Nanobody substitutions against a Bacillales transcriptional repressor

The starting design was a 122-residue nanobody (VHH) that sat against a transcriptional repressor from Bacillales, mainly through its CDR2 and CDR3 loops. All structures and rankings here came from computational prediction, with nothing measured at the bench.

Target sequence (possibly one domain of the protein): MDDHIVSVTQQVKHLGKRLTIQRRAVLLLMLTTRKFYTAKDIYHALKNEMPNITLSTVYTSLRFFVKMGIFKEHVHHDSPNQFECVVTMDEIQLPEVI

Starting nanobody: QVQLVESGGGLVQAGGSLRLSCAASGLTLSRYAMGWFRQAPGKEREFVAAISVLGSTNYADSVKGRFTISRDNSKNTQYLQMNSLKPEDTAVYYCAALDPIRRVSLENVEYWGQGTQVTVSS

Co-folded model of the target and the binder:
């Protein structure tokens, strides 16, 4: 688990970005699964560990990884948008080509 | 061929202690939220305790302060330490592997153990 965080941190540094504590937590959680989740799902899962986290912070963290190509956002007509992690353990250690 | 195997159940006097174990095979325990549910005769299965992927714990009000959930990812095993047991704790206890992100509920359990009987005599 810690090895995956280190790999993403280096990938983010290579792209000139810093991995905040909130972004790290969102990434760690989403790396455990290949299912679709709303920002509220992520928020409730993190609230126990990070009592001061806000839904807004979760949403911006999810969007950060969407921009990096690590997550994908699925837009829905009648329901909240859902997010998924689209990289595997091996892909996280790849250069930014992907 | 996922298996969750509970052990450590049995008969104990009120005020006593038991430690339940749940060994997992066919899945990597660290990728799941893990939990314990229980079912007394004639009642619905109810939540007891859960531990998140990140290590955060959550307990039913009826067991707070008496029960402690933990996990040892190197042994692919979770535990439930049950102290100050009461006759109302008598039930079959089920190990559960839960969706790592969704709310802890019966609907979000992906795998169940077979259950282990805990009986607390007065």
């Amino acid at each position: 688990m810690d090895d995956h965080i280190v790999s993403v941190t280096q990938q983010v540094k290579h792209l000139g970005k810093r991995l905040t504590i909130q972004r790290r937590a969102v990434l760690l959680l989403m790396l455990t699964t290949r299912k679709f989740y709303t920002a509220k799902d992520i928020y409730h899962a993190l609230k126990n560990e990070m009592p001061n986290i806000t839904l807004s912070t979760v949403y911006t963290s999810l969007r950060f990884f969407v921009k990096m190509g690590i997550f994908k956002e699925h837009v829905h007509h009648d329901s909240p948008n859902q997010f998924e992690c689209v990289v595997t353990m091996d892909e996280i250690q790849l250069p930014e080509v992907i | 061929q996922v298996q969750l195997v509970e052990s450590g159940g049995g008969l104990v006097q009120a005020g006593g202690s038991l430690r339940l174990s749940c060994a997992a095979s066919g899945l990597t325990l660290s990728r799941y939220a893990m939990g314990w549910f229980r079912q007394a005769p004639g009642k619905e299965r109810e939540f007891v305790a859960a531990i998140s992927v990140l290590g955060s714990t959550n307990y039913a009000d009826s067991v707070k302060g008496r029960f402690t959930i933990s996990r040892d990812n190197s042994k692919n095993t979770q535990y439930l330490q049950m102290n100050s047991l009461k006759p109302e704790d008598t039930a079959v206890y089920y190990c559960a592997a839960l969706d790592p992100i969704r709310r802890v509920s019966l609907e979000n359990v992906e795998y169940w153990g077979q259950g282990t009987q805990v009986t607390v005599s007065s």

Residues are numbered sequentially along each chain, not by an antibody scheme. In CDR2, V53 rested on target T32, L54 lay against target L28 and E49, and S56 made a backbone hydrogen bond to that glutamate. In CDR3, P100 touched target T33, and I101 nestled among target L29, M30, Y37, D41 and I42. Binder D99 and E110 formed salt bridges with target K35, while D99 and R102 leaned on target Y37. Each step was built on the running best and compared with it.

Step 1. The CDR3 substitutions P100→S, I101→P, R102→S and R103→E ranked worse. The variant could not be placed reliably on the target. R103 had made no lasting contact, but the other three had lined target T33, Y37 and the hydrophobic patch around L29. Stripping away those side chains plausibly hurt, though none could be blamed individually.

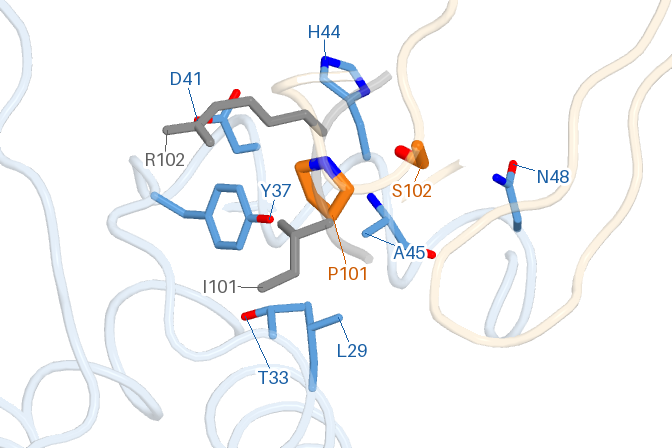
Binder I101→P and R102→S near target L29, Y37 and D41, with old side chains in gray, new ones in orange and target residues in blue. The close-ups each come from a single predicted structure, whose polar contacts are dashed; the text goes by what most predictions agree on, which may be fewer bonds.

Step 2. S56→A, in CDR2, also ranked worse, and its position on the target was uncertain. The serine's hydrogen bond to target E49 had been a backbone one, which alanine could in principle keep, so the contacts did not explain the result.

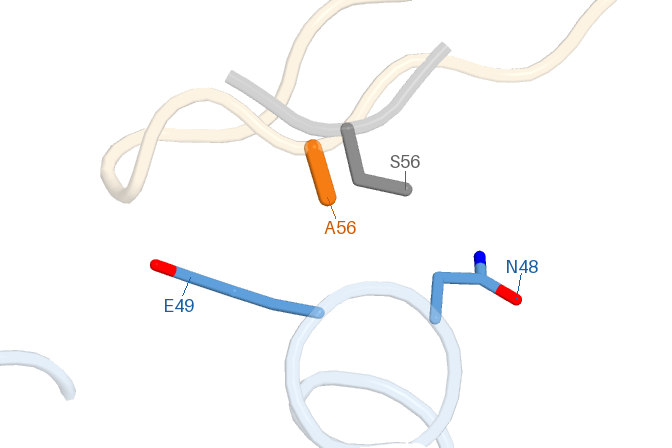
Binder S56→A beside target N48 and E49.

Step 3. Combining S30→F and R31→Q in CDR1 with L54→E and S56→Y in CDR2 gave a worse ranking and no dependable pose. S30 had lacked a stable contact, and R31 had only grazed target L31, T32 and M89. One suspect was the acid at 54, which replaced a leucine lying against hydrophobic L28 and acidic E49 on the target.

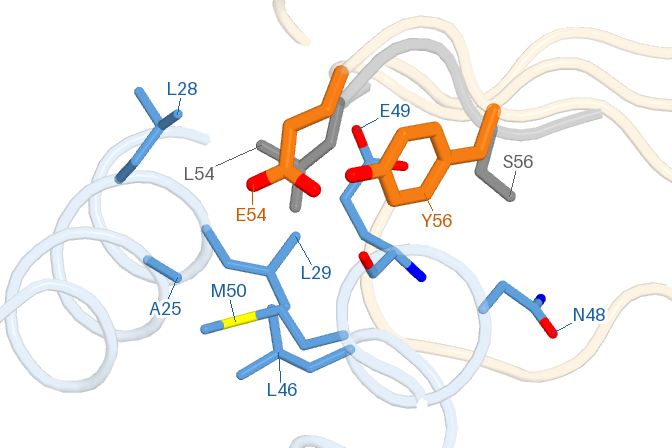
Binder L54→E and S56→Y, laid onto the earlier pose, near target L28, L29 and E49.

Step 4. With D99→N in CDR3, the design ranked worse and lost its well-defined placement. Aspartate had paired with target K35 and hydrogen-bonded to target Y37. Asparagine is nearly the same shape but neutral, which suggested that the carboxylate mattered here.

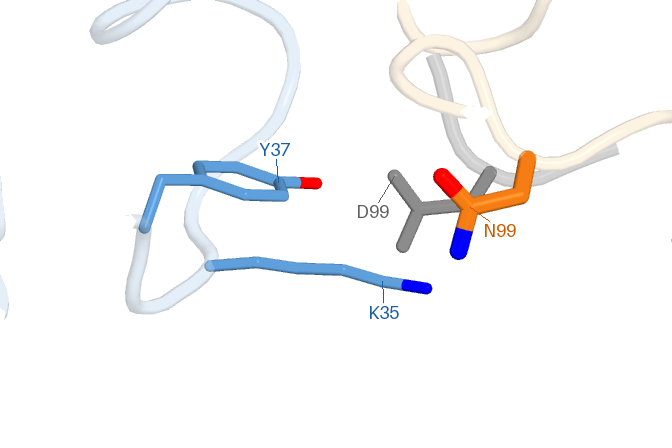
Binder D99→N with target K35 and Y37.

Step 5. V53→S in CDR2 ranked worse, leaving the binding mode unresolved. Valine had rested against target T32, and a small polar serine probably offered too little nonpolar surface to replace it.

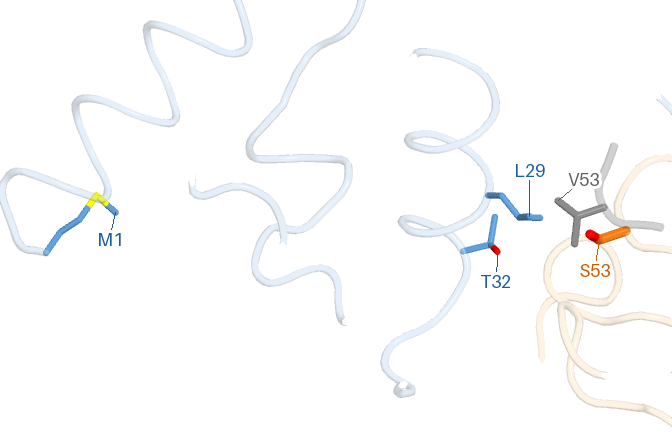
Binder V53→S near target M1, L29 and T32.

Step 6. Another CDR3 substitution, D99→Q, ranked worse as well. No trustworthy pose emerged. Like asparagine, glutamine cannot form a salt bridge with target K35, and its extra length may also have spoiled the hydrogen bond to target Y37.

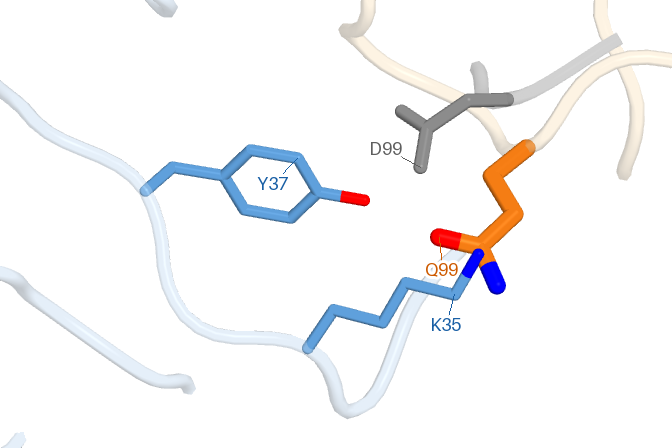
Binder D99→Q, laid onto the earlier pose, with target K35 and Y37.

Step 7. P100→T, I101→L, V104→L and E107→S, all in CDR3, together ranked worse, without a clear docking position. Only the first two positions had held steady contacts. Losing proline's rigidity beside target T33, or altering the branching that fitted between target L29 and I42, could have been responsible.

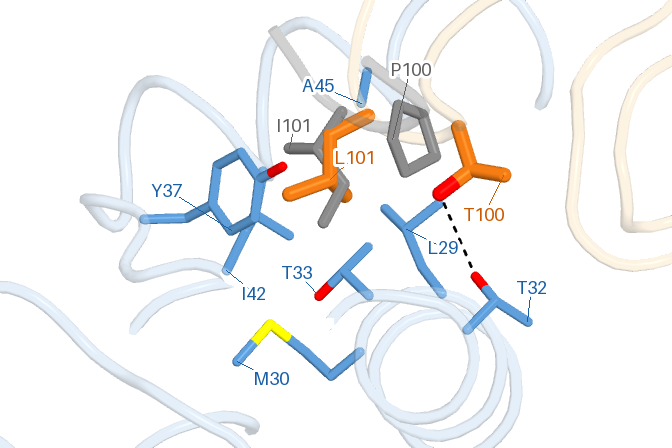
Binder I101→L and P100→T among target L29, T33, Y37 and I42.

Step 8. A variant with S30→R in CDR1, L54→W in CDR2, and D99→T and P100→A in CDR3 ranked worse. Its placement was unreliable. It removed the carboxylate facing target K35 and the proline on target T33 while adding a large ring beside target L28, so the cause could not be narrowed down.

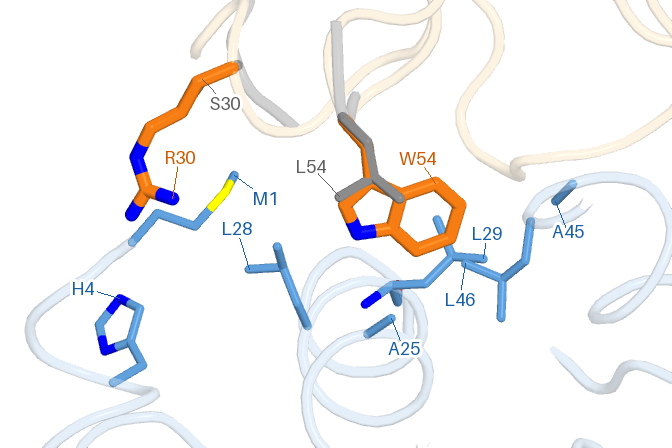
Binder L54→W and S30→R, laid onto the earlier pose, near target M1, A25, L28 and L29.

Step 9. L54→V and G55→F in CDR2, plus I101→W and R102→W in CDR3, produced a worse ranking and no settled pose. G55 had just brushed target E49, I101 had filled the patch around target L29, and R102 had hydrogen-bonded to the backbone of target F36. So much aromatic bulk may not have fitted.

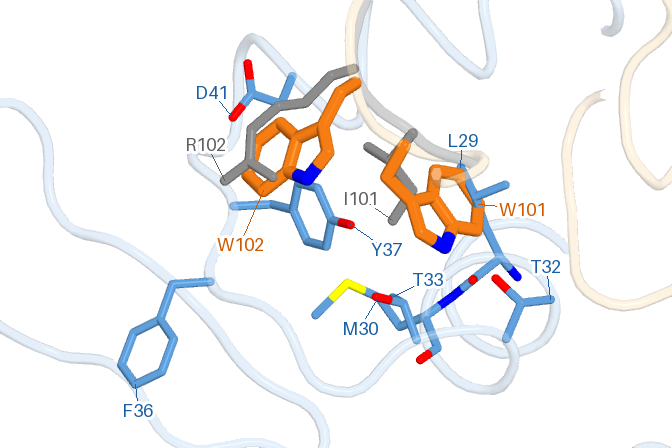
Binder I101→W and R102→W, laid onto the earlier pose, near target L29, F36, Y37 and D41.

Step 10. V53→L and S56→R in CDR2, with D99→E and P100→V in CDR3, ranked worse. Glutamate kept the charge facing target K35, and arginine might have paired with target E49, yet no convincing complex formed. All four positions had touched the target, and larger side chains may have disturbed the fit.

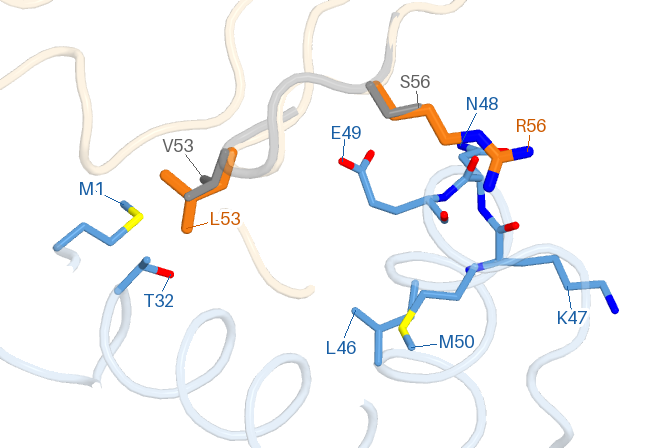
Binder S56→R and V53→L, laid onto the earlier pose, near target T32, N48 and E49.

Step 11. On its own, E110→H in CDR3 ranked worse, and the pose became doubtful. Glutamate had formed a salt bridge with target K35. Histidine presumably gave that up without supplying enough in return.

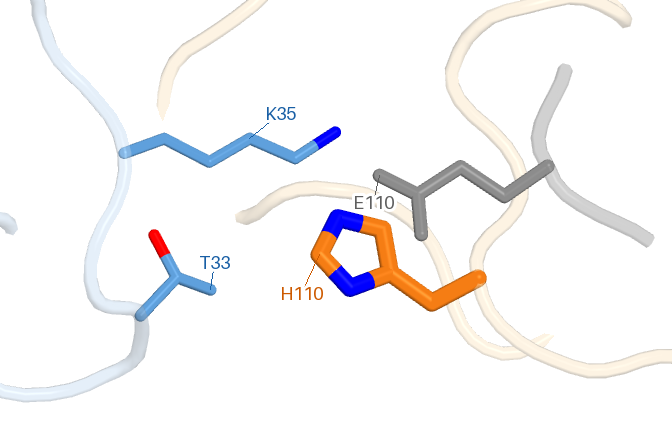
Binder E110→H with target T33 and K35.

Step 12. The set of V53→L in CDR2 and V104→L, E107→S and E110→D in CDR3 ranked worse, with no secure placement. Positions 104 and 107 had lacked steady contacts. A shorter acid reaching for target K35 or a bulkier residue against target T32 were both possible causes. The starting design remained the running best.

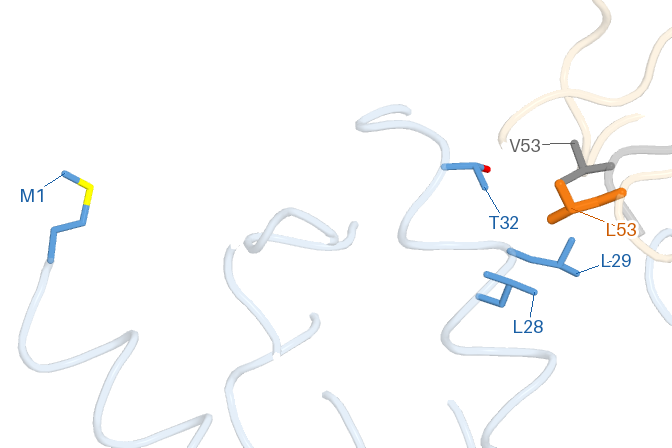
Binder V53→L near target L28, L29 and T32.

Step 13. A33→R in CDR1, S52→P in CDR2, and E110→F and Y111→D in CDR3 ranked far better, and all four were carried forward. F110 exchanged the salt bridge to target K35 for packing along the target loop at T33, R34 and K35, whose long side chains offer nonpolar surface. D111 formed a salt bridge with target R34, where tyrosine had made no steady contact. Positions 33 and 52 had no stable target contact before or after.

Elsewhere, binder Y32 met target T32, and binder V53 and P100 reached target L29. Binder L54 left target E49, and D99 lost its salt bridge to target K35. This step alone could not apportion the credit.

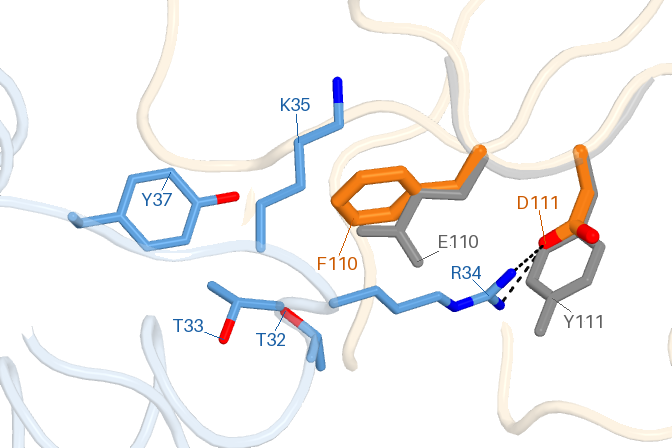
Binder E110→F and Y111→D, with the old binder laid onto the new pose, beside target T33, R34 and K35.

Step 14. Reverting one CDR3 position, F110→E, ranked far worse. The salt bridge to target K35 returned, as did the V53 contact with target T32 and the S56 bond to target E49, and binder R31 paired with target D90. However, Y32 came off target T32, and V53 and P100 came off target L29. This isolated F110 as a real contributor, apparently because its ring supported a better-packed pose than the charge pair did.

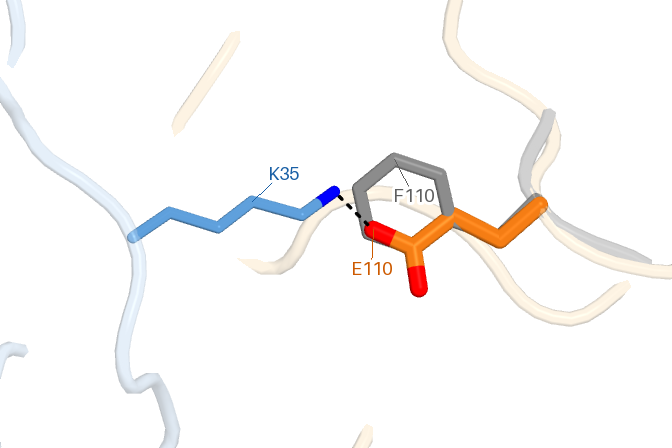
Binder F110→E, with the old binder laid onto the new pose, beside target K35.

Step 15. G55→D in CDR2 ranked far worse, and the nanobody no longer docked convincingly. Glycine had sat at the fringe of target E49. Aspartate may have been repelled by that acid, or the loop may have needed glycine's small size and backbone freedom.

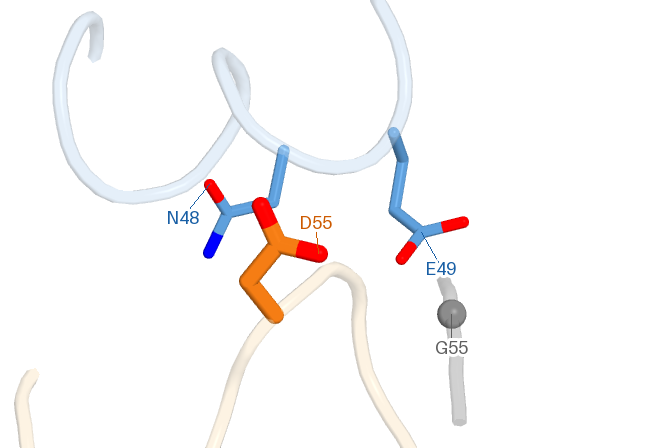
Binder G55→D, laid onto the earlier pose, near target N48 and E49.

Step 16. R102→M in CDR3 ranked far better and joined the running best. Methionine gave up arginine's hydrogen bond to the backbone of target F36, but stayed against target Y37 and also reached target D41. Binder D99 regained its salt bridge with target K35. A flexible, neutral side chain probably suited the tyrosine surface, and removing a positive charge may have freed D99 to pair with the lysine.

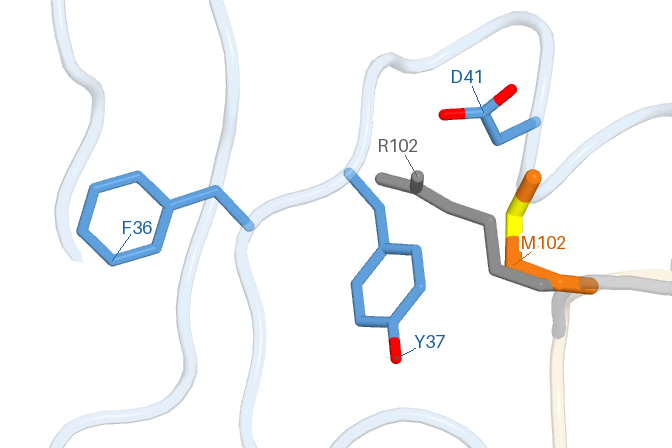
Binder R102→M with target F36, Y37 and D41.

Step 17. The ranking was far worse with L54→K in CDR2. Leucine had by then been lying against target A25 and L29, whereas lysine merely skimmed target E49. Binder V53 lost target L28 and L29, and the salt bridge from D99 to target K35 broke, although binder E107 gained a backbone hydrogen bond to that lysine. A charged residue seemed a poor match for this hydrophobic helix face.

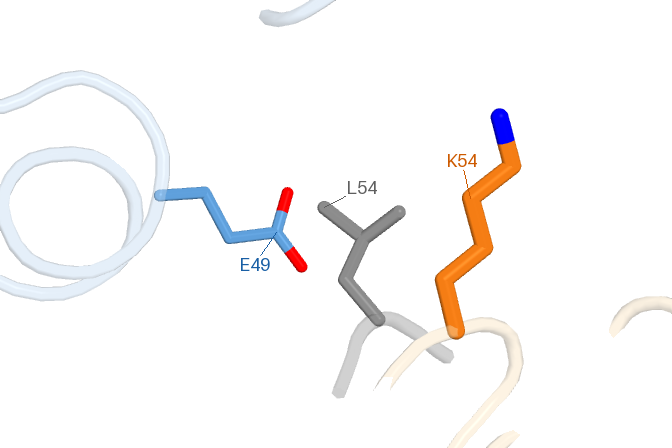
Binder L54→K, with the old binder laid onto the new pose, near target E49.

Step 18. L54→I and G55→D in CDR2, with P100→N and I101→V in CDR3, ranked far worse and yielded no reliable pose. L54, P100 and I101 had all helped cover target L29, so reshaping them may have loosened that cluster. However, G55→D had already ranked far worse alone, leaving the effect of the others unknown.

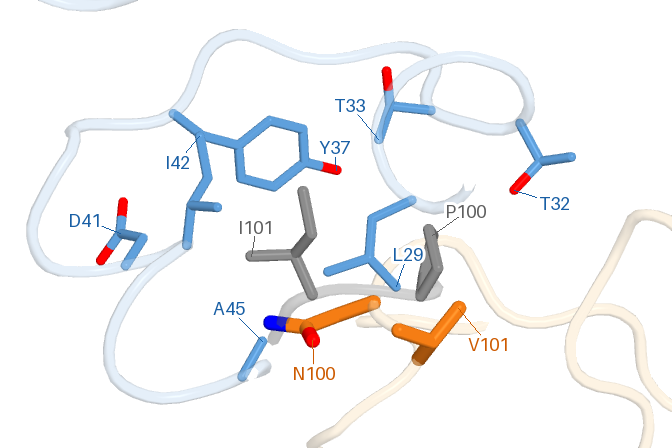
Binder I101→V and P100→N, laid onto the earlier pose, among target L29, T33, Y37 and I42.

Step 19. L54→T in CDR2 ranked far worse. Threonine hydrogen-bonded to target E49 but abandoned target A25 and L29. Binder V53 again lost target L28 and L29, and I101 lost target I42. As with lysine, a polar contact apparently could not make up for the lost hydrophobic packing.

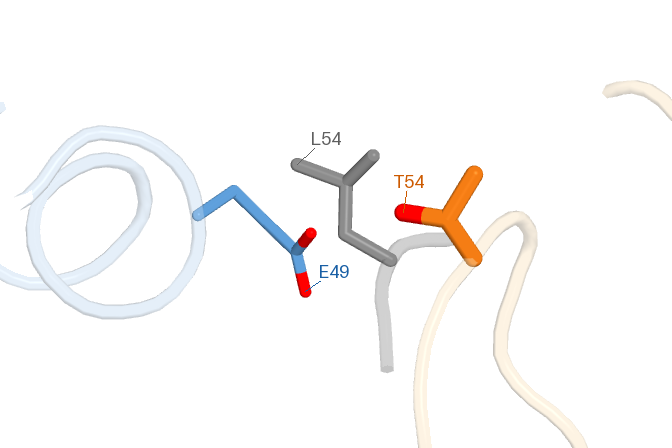
Binder L54→T, with the old binder laid onto the new pose, near target E49.

The best design overall came from step 16 and carried A33→R, S52→P, R102→M, E110→F and Y111→D. It ranked far better than the start, with a confidently predicted interface.

Final nanobody: QVQLVESGGGLVQAGGSLRLSCAASGLTLSRYRMGWFRQAPGKEREFVAAIPVLGSTNYADSVKGRFTISRDNSKNTQYLQMNSLKPEDTAVYYCAALDPIMRVSLENVFDWGQGTQVTVSS

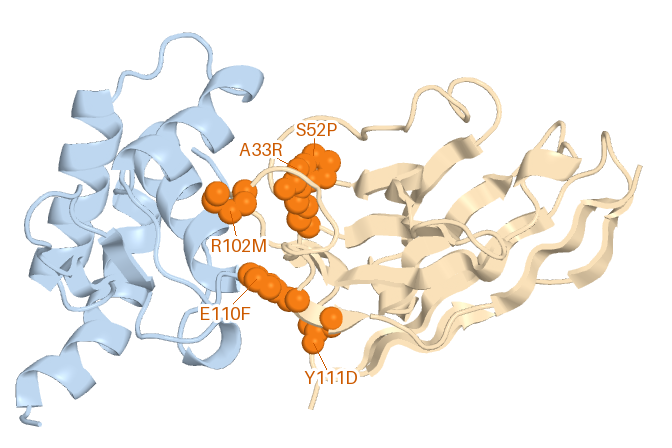
The whole final complex, with the target in pale blue, the binder in pale orange and side chains that differ from the start as orange spheres.

For this target, the predictions favored a nonpolar core centered on its L29. Binder V53 and L54 covered the helix at target A25, L28 and L29, while P100 and I101 spanned target L29 and T33, with the isoleucine extending to Y37, D41, I42 and A45. Those last two binder positions were only changed in groups, so their requirements were less certain. Neutral M102 suited target Y37 better than arginine, and aromatic F110 suited the target's T33 to K35 loop better than glutamate.

Polar contacts bordered that core. Binder D99 engaged target K35 and Y37, N108 hydrogen-bonded to the same lysine, and D111 paired with target R34, although neither N108 nor D111 was tested alone. In CDR1, R31 lay against target M89 and L94, and Y32 against target T32.

The predictions argued against polar or charged residues at binder 53 and 54, an acid in place of G55, and a neutral amide at 99. Above all, they favored keeping hydrophobic packing over trading it for a salt bridge or hydrogen bond.